The target is a DUF1266 domain-containing protein from Streptococcus.

Target sequence: MKDIRSGEANIDDQAVYDDIVHNLIAHYQYTDVELGKIQTLKAWNYDRLVNLLRYAYVAKYISEQEMWTAIDQAIVGAKRHYHNWRQYFAAVLLGRSLGWGGDFESNRIVAMKLLNNPNSIYKQYPF

Starting nanobody, numbered sequentially along the chain: DVQLQASGGGSVQAGGSLRLSCVASQNFYNAKIWGWYRQVPGSQRERVALILEFVIFYAGSVEGRFTISRDNAKNSIYLQMNNLKPEDSAVYYCRAYYRRDYWGQGTQVTVSS

All structures and binding effects here are computed, not measured.

Q: Relative to the starting design, would E53L be expected to raise or lower binding?

A: Lower it sharply, most likely. In the binder's CDR2, E53 forms a salt bridge with target R48 and rests against target L52. The mutant has no reliable pose. Losing the acid may leave the repulsion between binder K32 and the nearby R48 uncompensated.

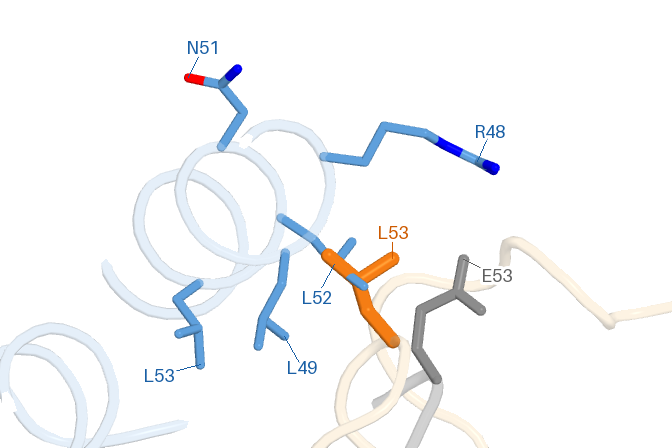
E53L near target R48, L49 and L52, with the old side chain gray, the new one orange and target residues blue. Throughout, dashed lines are the polar contacts of just the one model drawn; a bond that most other predictions lack is treated as absent in the text.

Q: Should I expect I33F to leave binding intact, or change it?

A: Change it, much for the worse, the prediction says. I33 in CDR1 nestles against target L52, Y55 and Y61. No dependable placement emerges with phenylalanine, whose ring may be too bulky for that space.

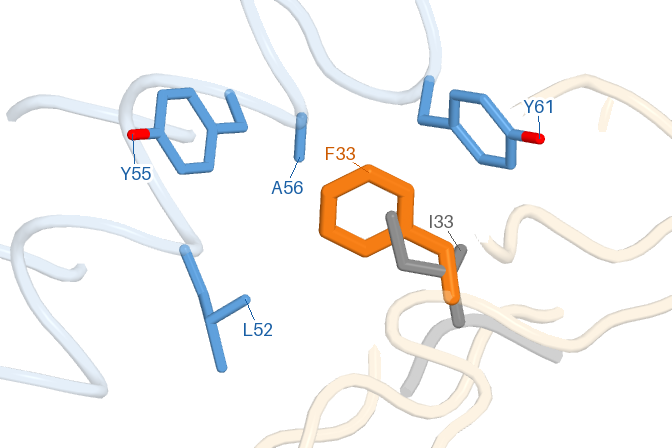
I33F with target L52, Y55, A56 and Y61.

Q: Does E53L with F57Y reduce how well the binder holds onto the target?

A: Yes, the predicted hold is greatly reduced, and the pose is uncertain. Besides removing the bridge to target R48, this adds a hydroxyl to the CDR2 ring lying against target L53, I62 and E66. E53L alone fares as badly, so the tyrosine cannot be judged.

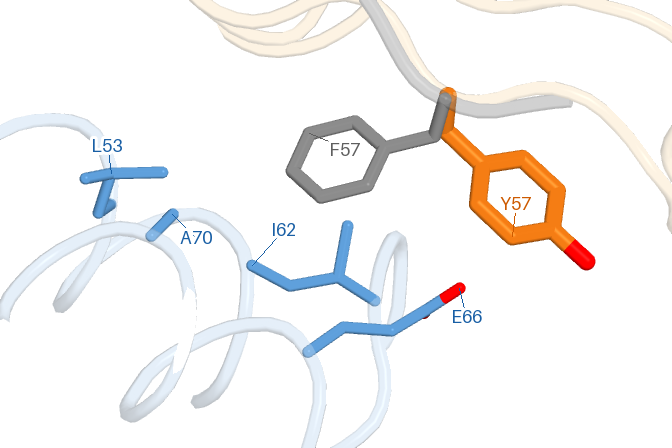
F57Y with target L53, I62, E66 and A70.

Q: Is the L50I, Y97F version a better binder than the incumbent, still the starting design?

A: No, they are predicted to be on par, so the incumbent stays. In CDR2, isoleucine touches target Y61 as leucine does. In CDR3, F97 keeps contact with Y61 but loses the hydrogen bond and packing with target Y55. New contacts may compensate: binder R95 hydrogen-bonds to Y61, and binder I33 reaches target A56.

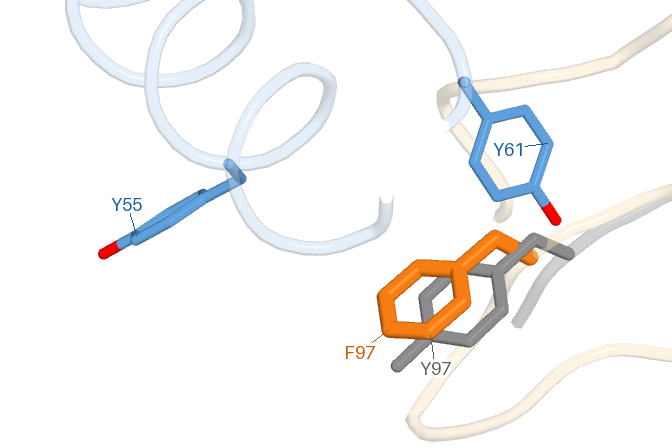
Y97F with target Y55 and Y61.

Q: With K32R and L52E, does the binder become less sticky toward the target?

A: Yes, far less sticky in the model, with no trustworthy pose. Arginine keeps a positive charge at the CDR1 position near target R48. Glutamate puts a charge where the binder's CDR2 leucine meets target L52, L53 and A56. Burying an acid in that greasy patch is plausibly costly, though the mutations are not separated.

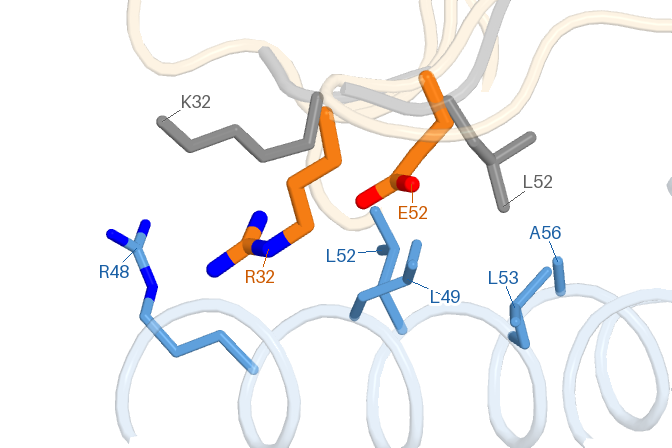
K32R and L52E with target R48, L49, L52, L53 and A56.

Q: Would K32D be expected to raise or lower binding relative to the incumbent?

A: Raise it, most likely. The lysine sits close to the like charge of target R48, whereas aspartate forms a salt bridge with it. Turning repulsion into attraction probably explains the gain. Binder F54 also picks up target Y46, while binder E53 slips off target L52. This mutant becomes the incumbent.

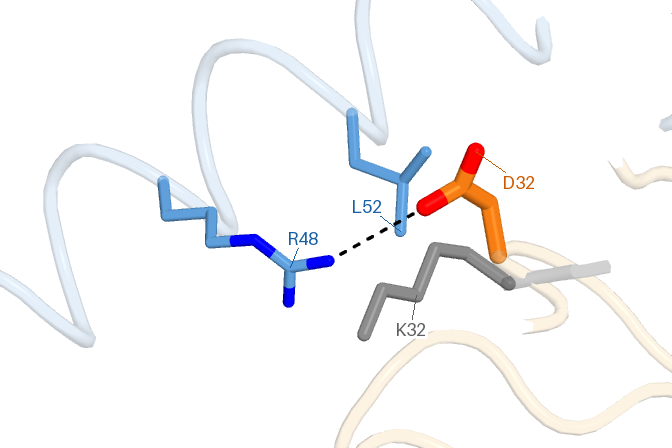
K32D with target R48 and L52.

Q: Should I expect F54Y with Y97D to preserve binding, or change it?

A: Change it for the better, by prediction. In CDR2, Y54 keeps the phenylalanine's contact with target L49 but gives up Y46. In the incumbent, Y97 touches and hydrogen-bonds to target Y55; D97 does both with Y55 and Y61. Binder I33 also gains target A56. A carboxylate suits two tyrosine hydroxyls, but neither mutation is tested alone. Both join K32D in the new incumbent.

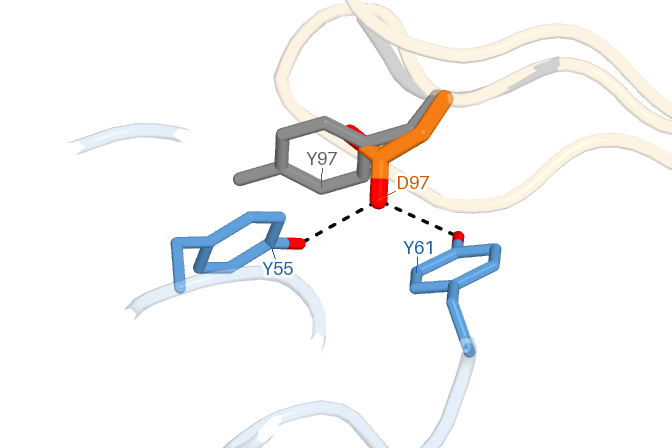
Y97D with target Y55 and Y61.

Q: Does V55R weaken the binder's hold on the target?

A: Yes, the modelled hold is much weaker. V55 in CDR2 leans on target L49, on the hydrophobic face of a helix. A long, charged arginine presumably fits poorly there, and no convincing pose is found.

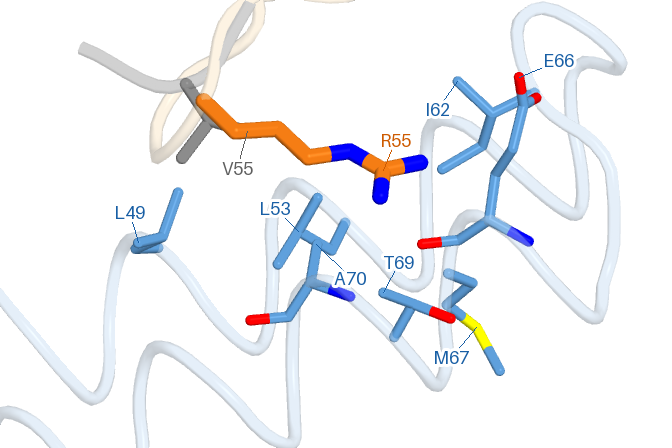
V55R with target L49, L53, I62, E66 and A70.

Q: Is the D32W, E53V version a better binder than the incumbent?

A: No, it is predicted to be far poorer. Both acids that pair with target R48 are gone, and the binder adopts a different pose. W32 lies against a target stretch including K79, Y82 and H83, and V53 against target W85 and Y88. The acids may help fix the original pose, though tryptophan's bulk could also disturb it.

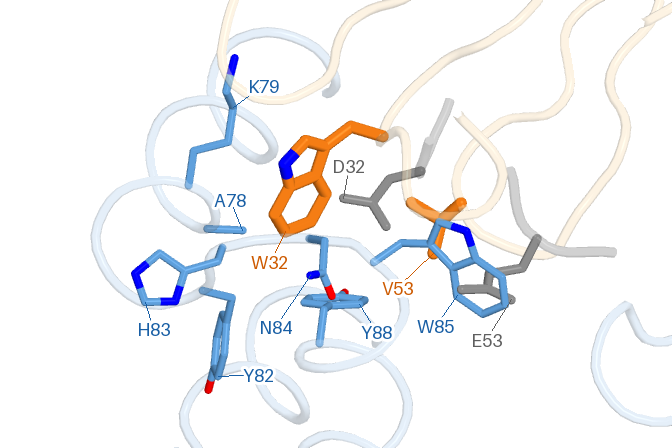
D32W and E53V with target K79, Y82, H83, W85 and Y88.

Q: With V55P, does the binder become less sticky?

A: Yes, it is computed to be less sticky. Proline still touches target L49, as valine does, so the local contact does not explain the drop. The hydrogen bond from D101 in the binder's CDR3 to target Y61 disappears, and proline's rigid backbone may strain CDR2.

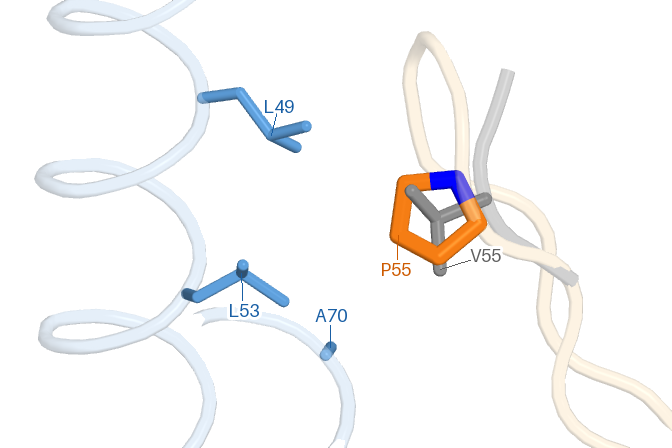
V55P with target L49, L53 and A70.

Q: Would Y29S with E53L be expected to raise or lower binding?

A: Neither; binding likely stays about the same, and the incumbent remains. Position 29 in CDR1 has no lasting target contact with either side chain. At binder position 53, leucine trades the salt bridge for packing against target R48, L49 and L52. The binder's I33 contact with target A56 and D101 bond to target Y61 also lapse, with no evident net cost.

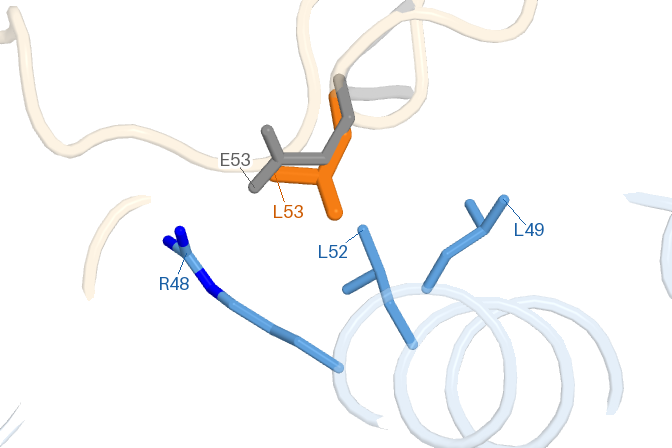
E53L with target R48, L49 and L52.

Q: Should I expect D32M with E53I to leave binding intact?

A: No, expect a large change for the worse. I53 lies against target R48, L49 and L52, much as leucine does. M32, however, makes no stable contact, giving up the aspartate's salt bridge to R48 and its contact with target L52. Binder D101 also loses its bond to target Y61. Leaving R48 without either acid is the likeliest cause.

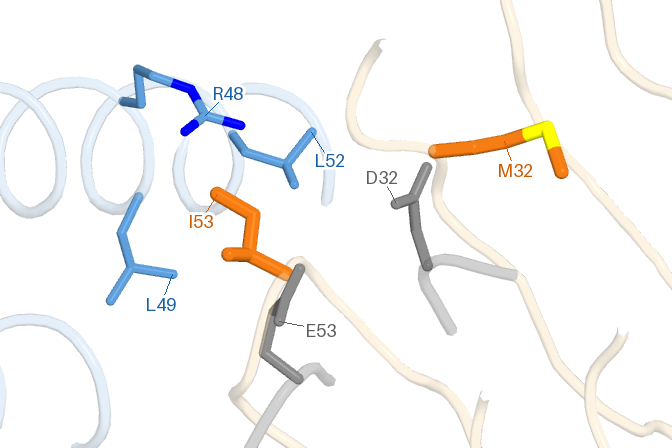
E53I and D32M with target R48, L49 and L52.

Q: Does L50P reduce the binder's grip on the target?

A: Yes, the predicted grip is far weaker. Binder L50 rests on Y61, in a target loop, and proline loses that contact. Hydrogen bonds from the binder's framework R47 to the Y61 backbone and from its D101 to Y61 vanish too. Proline may distort the strand supporting this part of the interface.

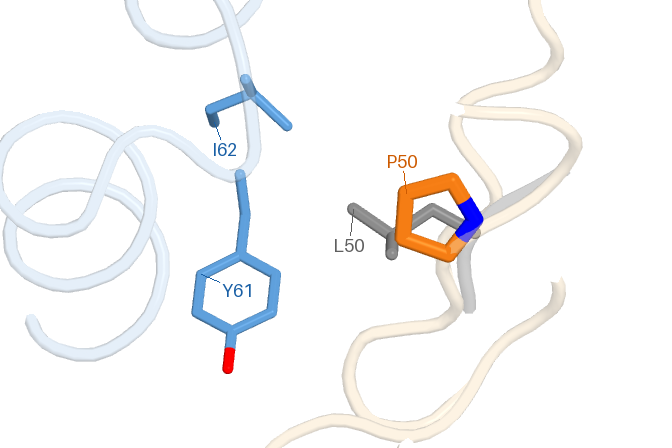
L50P with target Y61 and I62.

Q: Does the L52N, Y54Q version bind better than the incumbent?

A: No, it is modelled as much poorer and lacks a credible pose. Binder L52 covers target L52 and L53, and binder Y54 covers target L49. Polar amides probably serve these leucines badly, although the loss cannot be assigned to either mutation.

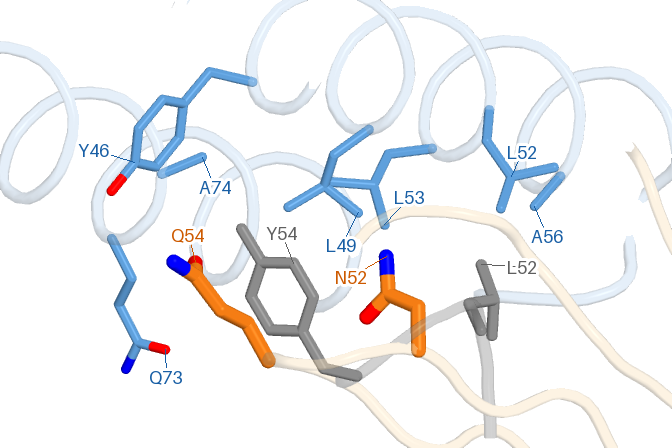
Y54Q and L52N with target Y46, L49, L52, L53 and A56.

Q: With L50S and R95L, does the binder become less sticky?

A: Yes, less sticky, according to the prediction. In CDR3, leucine touches target Y61 as R95 does, but the small S50 no longer reaches it. Binder D101 loses its bond to Y61, while binder L52 gains target A56. Thinner packing around Y61 may be responsible, though R95L could contribute.

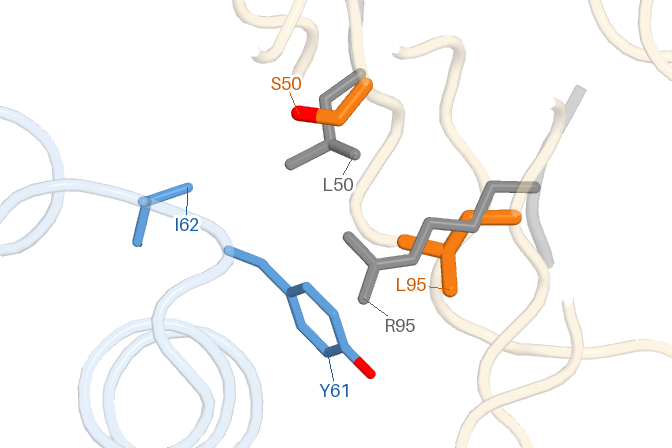
R95L and L50S with target Y61 and I62.

Q: Relative to the current incumbent, would E53L alone be expected to raise or lower binding?

A: Neither; it would likely leave binding about unchanged, so the incumbent stays. Leucine again swaps the salt bridge for packing against target R48, L49 and L52, and binder I33 loses target A56. The same mutation is very damaging in the starting design. Binder D32 probably now satisfies R48, making the second acid dispensable, although the designs also differ at positions 54 and 97.

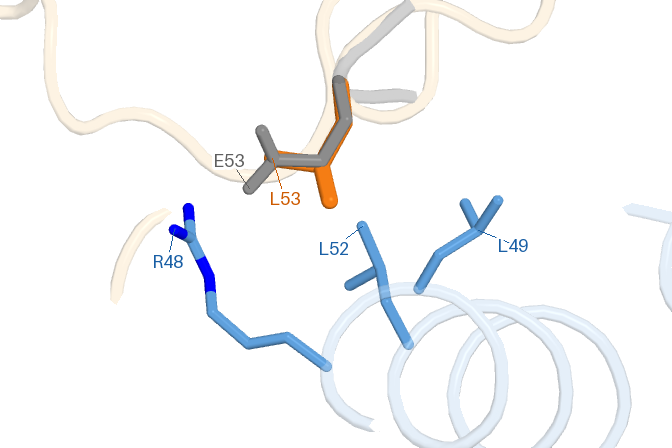
E53L with target R48, L49 and L52.

The best design overall carries K32D, F54Y and Y97D. It is predicted to bind far better than the start, with moderate confidence in its interface.

Final sequence: DVQLQASGGGSVQAGGSLRLSCVASQNFYNADIWGWYRQVPGSQRERVALILEYVIFYAGSVEGRFTISRDNAKNSIYLQMNNLKPEDSAVYYCRADYRRDYWGQGTQVTVSS

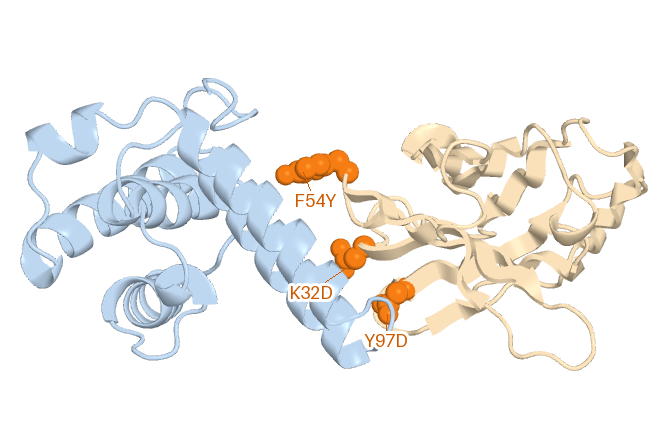
The final complex, with the target pale blue, the binder pale orange and side chains that differ from the start as orange spheres.

The predictions favor an acid facing target R48, with aspartate rather than lysine at binder position 32. With that aspartate present, position 53 accepts glutamate or leucine. Against the helical patch of target L49, L52, L53 and A56, they favor a largely hydrophobic surface: isoleucine at binder position 33, leucine at 52, an aromatic ring at 54 and valine at 55.

Around target Y55 and Y61, the favored design combines leucine at binder position 50, where isoleucine also seems acceptable, with hydrogen bonds from D97 and D101. It also keeps binder R95 against Y61, F57 against target L53, I62, E66 and A70, and R47 bonded to the Y61 backbone and E66, though none of these is tested alone. The predictions disfavor leaving R48 without an acid, a bulky ring at binder position 33, proline at 50 or 55, arginine at 55 and, on evidence from paired mutations, polar replacements at 50 or 52.